Nanobody designs against a DUF2281 protein

The target is a DUF2281 domain-containing protein from the Bacteroidota/Chlorobiota group.

Target sequence: MTRAEQTRLFEDLAPLQVRMSPKDGETFAALLQRHKDEEELDAHSSERLRQLHSAYKPAKNRQELELLWQKIASGRKDVS

Starting nanobody, numbered sequentially along the chain: QVQLVESGGGLVQAGGSLRLSCAASGRYLSLYVFGWFRQAPGKEREFVAAIRWSGGSPYYADSVKGRFTISRDNAKNTVYLQMNSLKPEDTAVYYCAATTKYYGVTSAGTWDYWGQGTQVTVSS

This is the structural model for those sequences.
């Protein structure tokens, strides 16, 4: 997976952080930190990122993402 | 790593306008939410405004809504705060900040990177 592809997957997922389960949120946070630190994601980590992206598919409806932003910007992350 | 440098502060009369700039440098800026906080003497840092680098509507504190506008210029890696109808109560050091968290942005603890601040003084 190229760094450009990785960045796109993180860009798609970042607005959806509040919807992630606690376990998935921890996985996402760890992968994102490695990406920000310029660490290469190995094959296992790359597959975990693709699995998150499939599970939390970026909404094609921009209105939904915008409403989510306005609702959660001030609030704590809600996890179930 | 993200580095943030504010500029544009100064002295302005009440009712006046001022535009602050925050020059951002670093990798992966598209993943970040950017924001402005302010701190008056003897007070805690107060949230002012936030904007996602990727786009979308900004989020504002009620005390500045309608008077302040946060914006970004992705080509210049710069975030702006346009401040209109300034009041003496707006006097503070203004800080630019950045985070990859898309929630809880009104809390100073959410933010990972901070600039050094720029002084804004509004005289009556």
């Amino acid at each position: 997976m190229t760094r450009a592809e990785q960045t796109r997957l993180f860009e798609d997922l970042a607005p959806l952080q509040v919807r992630m389960s606690p376990k998935d949120g921890e996985t996402f946070a760890a992968l994102l930190q490695r990406h920000k630190d310029e660490e290469e994601l190995d094959a296992h980590s790359s597959e975990r990122l693709r699995q998150l992206h499939s599970a939390y598919k970026p909404a094609k409806n921009r209105q939904e993402l915008e409403l989510l932003w306005q609702k959660i910007a001030s609030g704590r992350k809600d996890v179930s | 790593q993200v580095q943030l440098v504010e500029s544009g502060g100064g002295l302005v009369q009440a009712g006046g306008s001022l535009r602050l700039s925050c020059a951002a440098s670093g990798r992966y800026l598209s993943l970040y939410v950017f924001g402005w906080f302010r701190q008056a003497p003897g007070k805690e840092r107060e949230f002012v405004a936030a904007i996602r680098w990727s786009g979308g509507s900004p989020y504002y504190a009620d005390s500045v809504k309608g008077r302040f506008t946060i914006s970004r210029d992705n080509a210049k890696n710069t975030v702006y705060l346009q401040m209109n109808s300034l009041k003496p109560e707006d006097t503070a050091v203004y800080y630019c900040a950045a985070t990859t968290k898309y929630y809880g942005v009104t809390s100073a603890g959410t933010w990972d990177y901070w600039g050094q601040g720029t002084q804004v003084t509004v005289s009556s």

All structures here are computed, as is every verdict on whether a change helps, harms or preserves binding; none is measured.

1. The starting nanobody is the parent until a design outranks it. Its R52 forms a salt bridge with target E66 and lies against W69, Y103 touches target Q17, I72 and K77, and V105 meets target A73. Are R52Y, Y103T and V105W together likely to strengthen binding? No, they probably weaken it greatly. The model cannot place this binder reliably, so the cause is unclear.

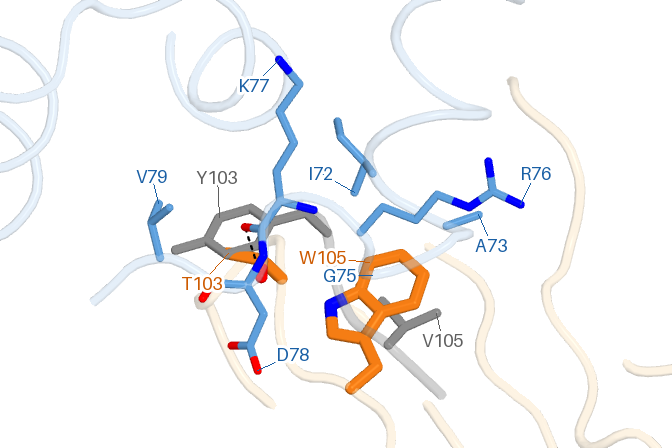
Y103T and V105W near target I72, A73 and K77, with old side chains gray, new ones orange and target residues blue. Here and below, any dashes link polar atoms that lie close in one sampled model; the description keeps to bonds found in a majority of the models.

2. Binder G56 grazes target E66, Y102 rests on target A14 and P15, and G104 makes backbone hydrogen bonds with target I72, A73 and G75. What would you expect G56L, Y102V and G104I to do to binding? Probably weaken it. No trustworthy pose emerges to show which change is responsible.

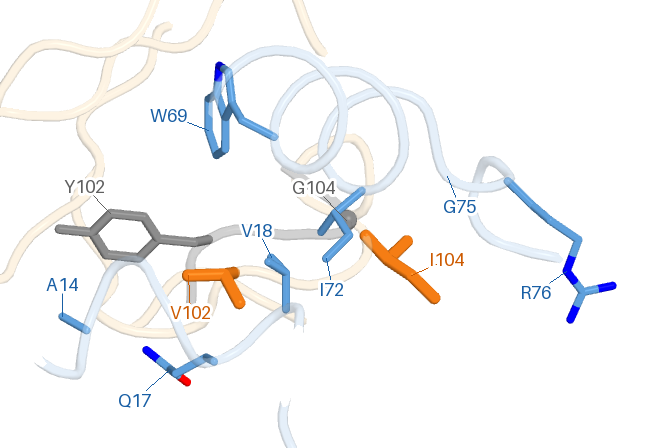
Y102V and G104I near target A14, Q17, I72 and G75.

3. Binder V105 touches target A73 and hydrogen bonds to it through the backbone. Does binding get worse or better with V105I? Most likely neither, so the parent stays. Isoleucine also reaches target W69 but loses the hydrogen bond, perhaps an even trade.

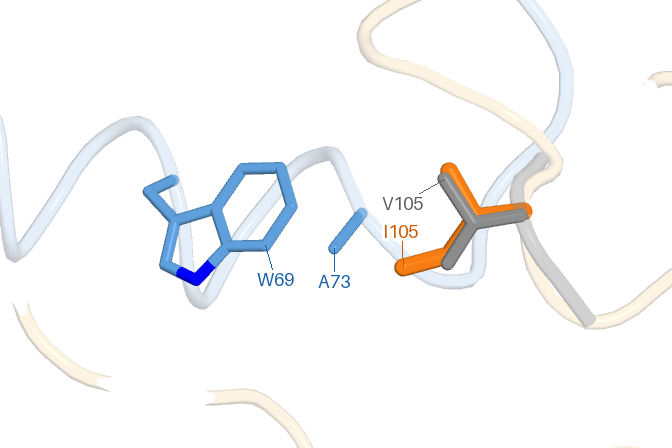
V105I beside target W69 and A73.

4. Binder Y32 brushes target K36, S57 hydrogen bonds with target E66, W69 and Q70, and Y103 lies against target Q17, I72 and K77. What is the expected affinity change for Y32Q, S57M and Y103M? A large decrease. The predicted placement is too uncertain to explain it.

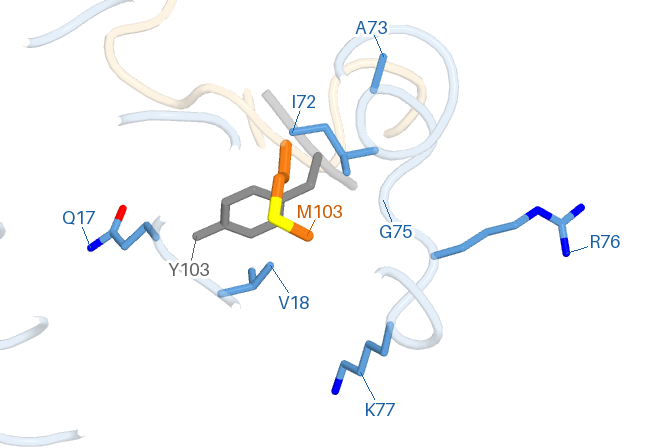
Y103M near target Q17, I72 and K77.

5. Binder G104 bonds backbone to backbone with target I72, A73 and G75. Is predicted binding tighter or looser after G104H? Neither, really, and the parent is retained. Histidine keeps the I72 bond and leans on G75, while binder Y103 loses target K77. Apparently this position can accept a side chain.

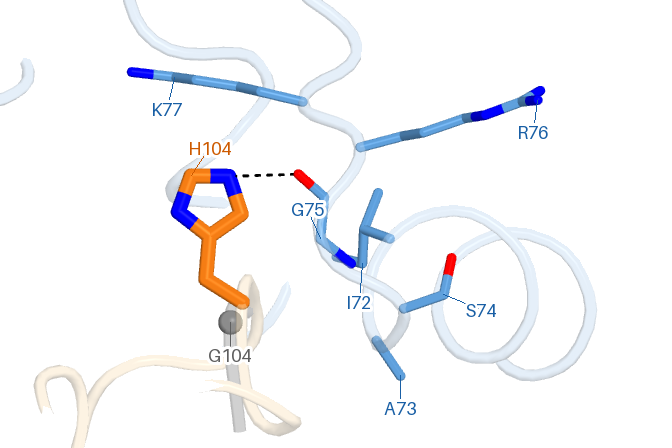
G104H beside target I72, A73 and G75.

6. Binder S30 hydrogen bonds with target E11, S57 does so with target E66, W69 and Q70, and T106 touches target S74. Might the S30R, S57L and T106R variant be expected to bind more poorly? No; it should bind better, and it becomes the parent. R30 forms a salt bridge with E11, L57 keeps a backbone bond to E66, and R106 still touches S74. Binder Y102 also gains target Q17, and binder R27 no longer sits near the like charge of target R3. No single change can take the credit.

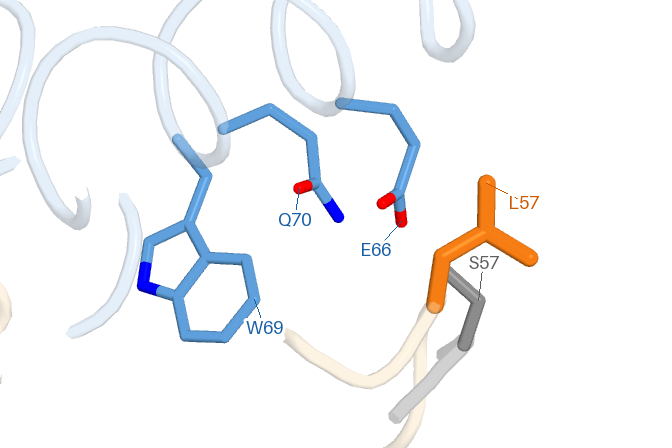
S57L beside target E66, W69 and Q70.

7. Binder R52 pairs with target E66 and rests on W69. Is R52M likely to strengthen binding? Yes, probably by a lot, and this is the new parent. Methionine gives up the salt bridge and nestles against target P15, L65 and W69. Binder A50 now reaches W69, L57 reaches L65, and the G55 backbone bonds to target R62. This largely nonpolar patch seems to prefer a flexible hydrophobic chain to a charge that is costly to bury.

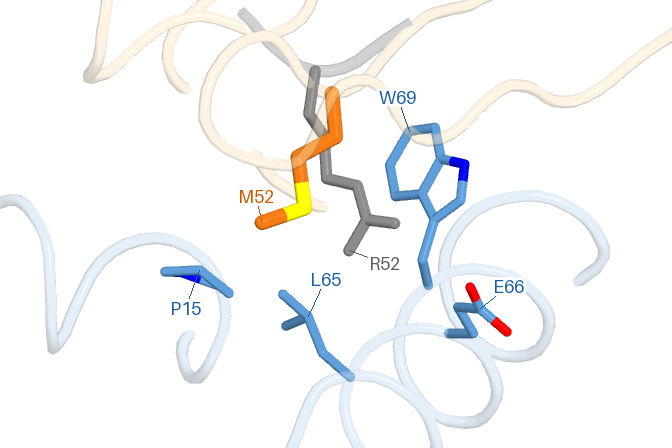
R52M among target P15, L65, E66 and W69.

8. Binder M52 contacts target P15, L65 and W69, while R106 now hydrogen bonds to the backbone of target A73 and S74. What would you expect M52R with R106G to do to binding? Probably weaken it sharply. The E66 salt bridge returns, but the contacts gained in design 7 vanish, and glycine only skims A73 and S74. Reversing that gain likely explains much of the loss, so the cost of R106G is unknown.

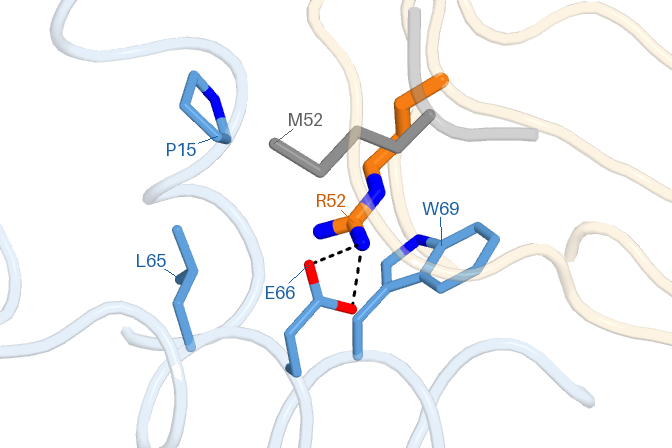
M52R among target P15, L65, E66 and W69.

9. Binder Y32 lightly touches target K36, and A50 sits against target W69. Does binding get worse or better with Y32Q and A50Y? Much worse, most likely. The model finds no dependable arrangement. Tyrosine may crowd W69, but Y32Q, also present in design 4, could be responsible.

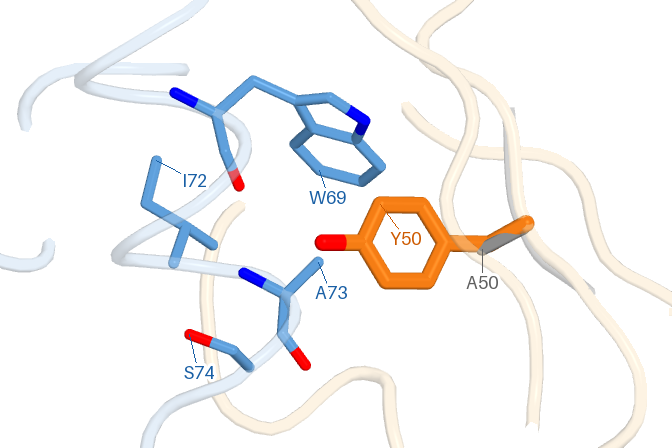
A50Y, laid onto the parent's pose, near target W69, I72, A73 and S74.

10. Binder L31 lies against target F10 and E11. What is the expected affinity change for L31G? A steep decrease. Glycine makes no lasting contact, and binder Y28 loses its hold on target E38. Leucine probably both covers the nonpolar F10 ring and steadies CDR1, the first binding loop.

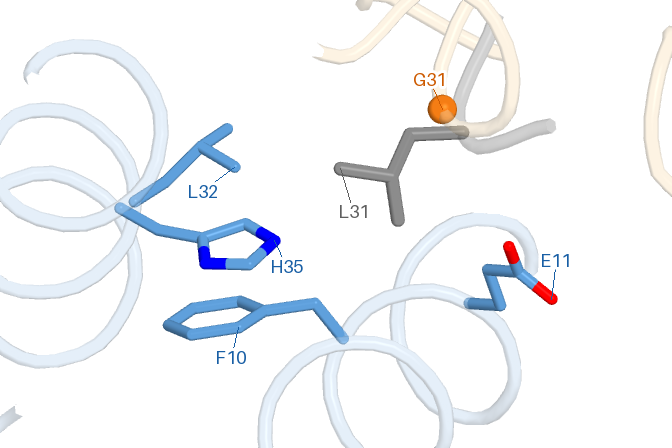
L31G near target F10, E11, L32 and H35.

11. Binder R30 forms a salt bridge with target E11. Is predicted binding tighter or looser after R30S? Neither, really, so R30 stays. Serine hydrogen bonds to E11 instead, which suggests that a neutral donor serves about as well as a positive charge.

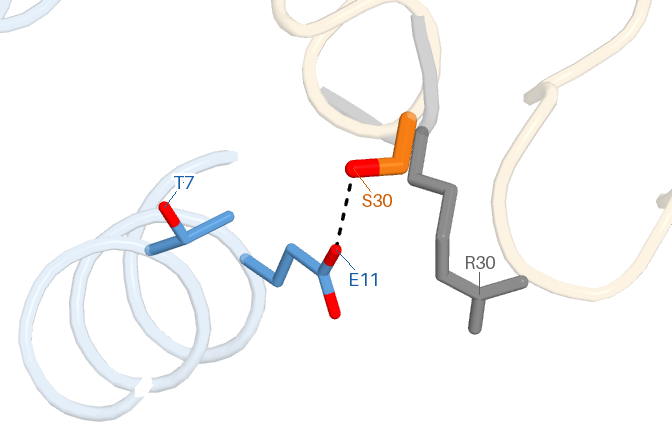
R30S beside target T7 and E11.

12. The parent's R30 both touches target E11 and pairs with its charge. Might R30L be expected to bind more poorly? Yes, much poorer binding is expected. Leucine still touches E11 but offers no polar bond. Unlike serine or arginine, it likely shields the carboxylate from water without compensation.

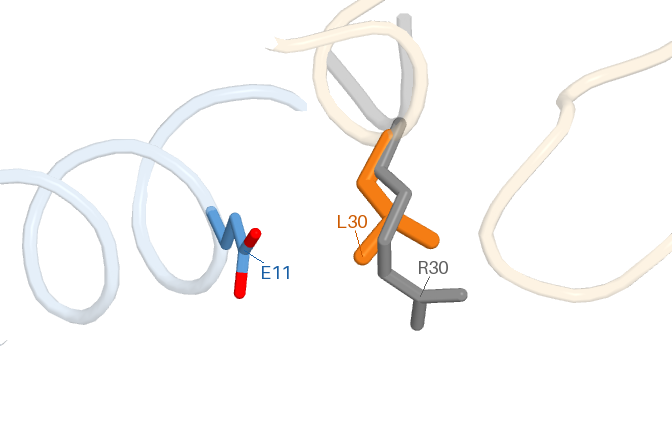
R30L beside target E11.

13. Binder Y28 lies along target H35, K36 and E38 and hydrogen bonds to E38. M52 contacts target P15, L65 and W69, and Y103 now only grazes target Q17 and I72. Are Y28V, M52Q and Y103S likely to strengthen binding? No, they probably weaken it greatly. Valine has no stable contact, glutamine retains only W69, and serine just brushes I72. Lost packing at 28 and 52 is a plausible cause, though their shares cannot be separated.

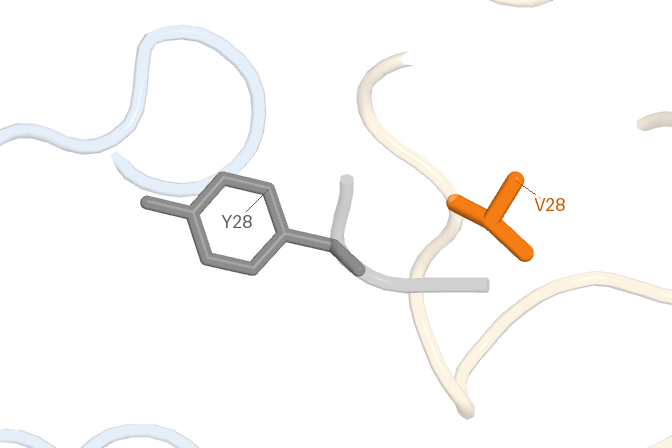
Y28V, with the old binder laid onto the new pose and no target residue close enough to draw.

14. Binder Y28 holds target H35, K36 and E38, M52 meets target P15, L65 and W69, and L57 covers target L65, E66 and W69. What would you expect Y28G, M52S and L57F to do to binding? Probably weaken it a great deal. Glycine loses hold of the target and serine keeps only W69. Phenylalanine adds target R62, apparently too little to compensate.

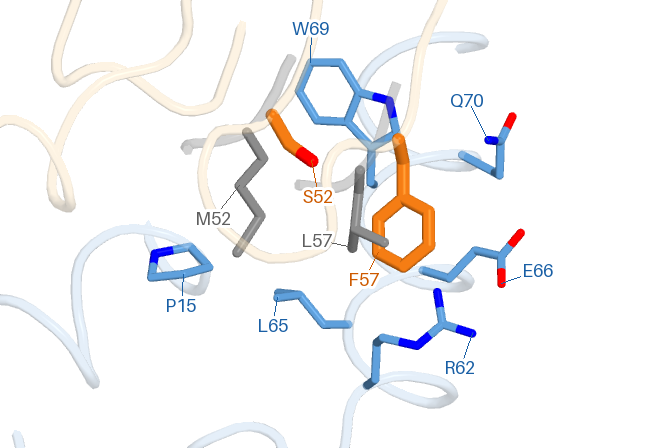
L57F and M52S near target P15, R62, L65, E66 and W69.

15. Binder L57 rests on target L65, E66 and W69, the P58 backbone bonds to target W69 and Q70, and Y59 touches target W69, A73 and S74. Does binding get worse or better with L57Y, P58L and Y59F? Far worse, most likely. Tyrosine reaches target R62, but positions 57 and 58 lose their backbone bonds to W69, and F59 loses S74. Binder M52 also parts from L65, and R30 loses its salt bridge. The changes may together unseat CDR2.

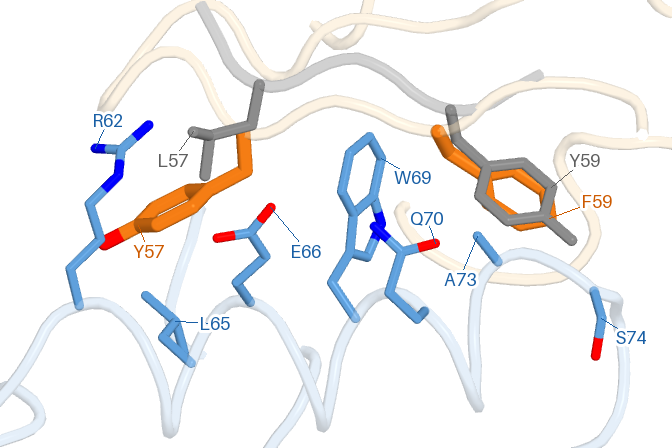
L57Y and Y59F near target R62, L65, W69, A73 and S74.

16. Binder V105 touches target A73, while W111 has no persistent target contact. What is the expected affinity change for V105I with W111Y? An increase, making this the parent. I105 spans target W69, I72 and A73, and Y111 still makes no steady contact. Extra nonpolar packing may help, but V105I alone was predicted to be neutral in design 3, so the contacts do not settle the cause.

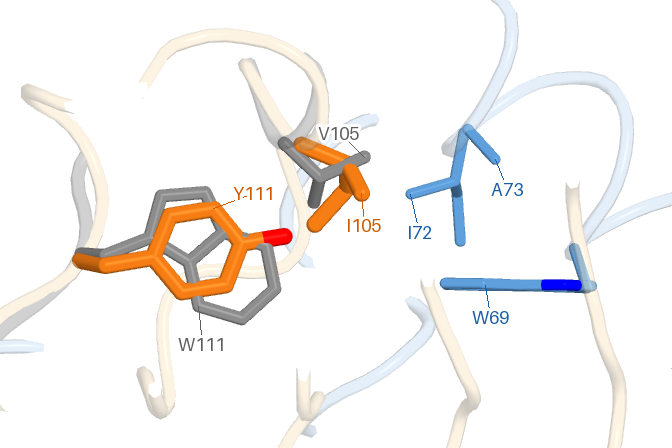
V105I and W111Y, with target W69, I72 and A73.

17. Binder M52 sits against target P15, L65 and W69, and P58 makes backbone bonds to target W69 and Q70. Is predicted binding tighter or looser after M52S and P58A? Much looser. Serine retains only W69 and alanine only Q70, while binder A50 loses W69. Serine is probably too short and polar for the patch, though losing proline's rigidity could also matter.

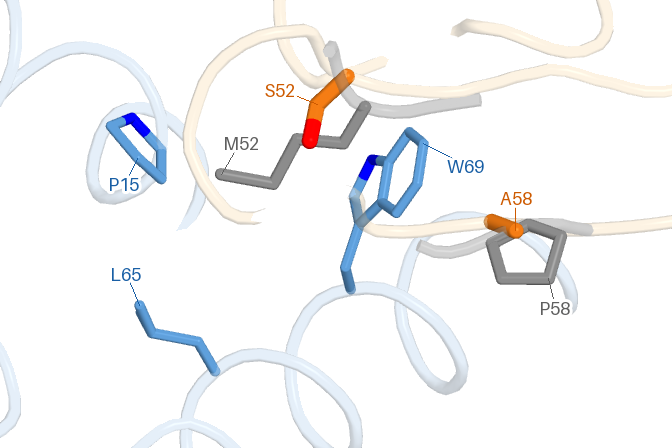
M52S and P58A near target P15, L65 and W69.

18. Binder R30 keeps its salt bridge with target E11. Might R30Y be expected to bind more poorly? Yes, poorer binding is expected, though the drop is smaller than with leucine. Tyrosine touches target T7 and E11 without hydrogen bonding to either. Binder S54 picks up a bond to E11, which may soften the loss.

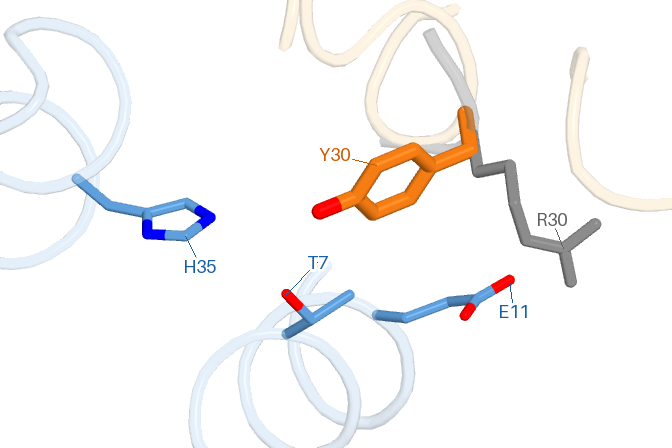
R30Y near target T7, E11 and H35.

19. Binder I105 contacts target W69, I72 and A73. Is I105T likely to strengthen binding? No, it is probably neutral, and I105 stays. Threonine only skims those residues, suggesting that close packing here contributes little.

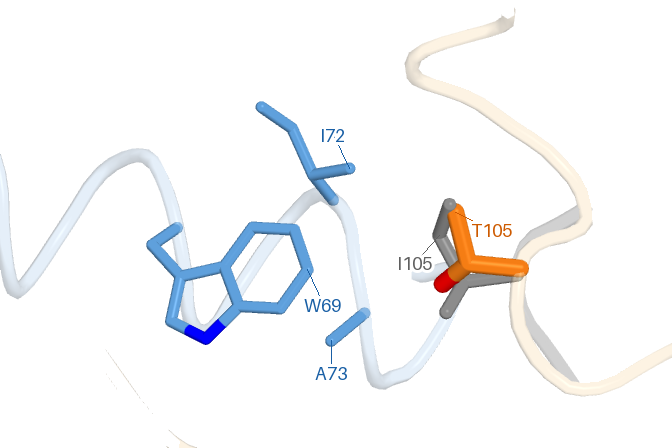
I105T beside target W69, I72 and A73.

The best overall is design 16, which carries S30R, R52M, S57L, V105I, T106R and W111Y. It has a confidently modelled interface and is predicted to bind far better than the starting nanobody.

Final sequence: QVQLVESGGGLVQAGGSLRLSCAASGRYLRLYVFGWFRQAPGKEREFVAAIMWSGGLPYYADSVKGRFTISRDNAKNTVYLQMNSLKPEDTAVYYCAATTKYYGIRSAGTYDYWGQGTQVTVSS

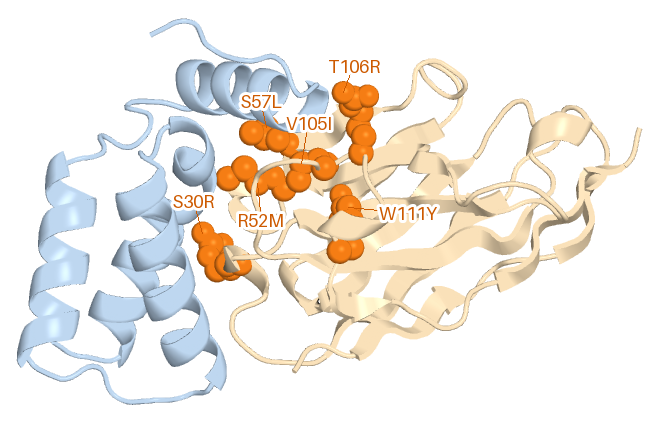
The final complex, with the target pale blue, the binder pale orange and side chains that differ from the start as orange spheres.

The predictions favor hydrophobic cover for target P15, L65 and W69, above all from methionine at binder position 52, even at the price of a salt bridge to target E66. Binder A50, L57, P58 and Y59 surround W69, and R106 bonds to the target backbone at A73 and S74, though none of these was changed alone.

In CDR1, the predictions favor leucine at 31 against target F10, and arginine or serine at 30 to bond with target E11. Binder Y28, beside target H35, K36 and E38, also looks worth keeping, although that evidence comes from combined changes. Binder position 104 tolerates histidine, and 105 accepts valine, isoleucine or threonine.

They argue against glycine at 31, leucine or tyrosine at 30, and arginine at 52. Serine or glutamine at 52, and aromatic rings at 50 or 57, appear only alongside other changes but always with large predicted losses.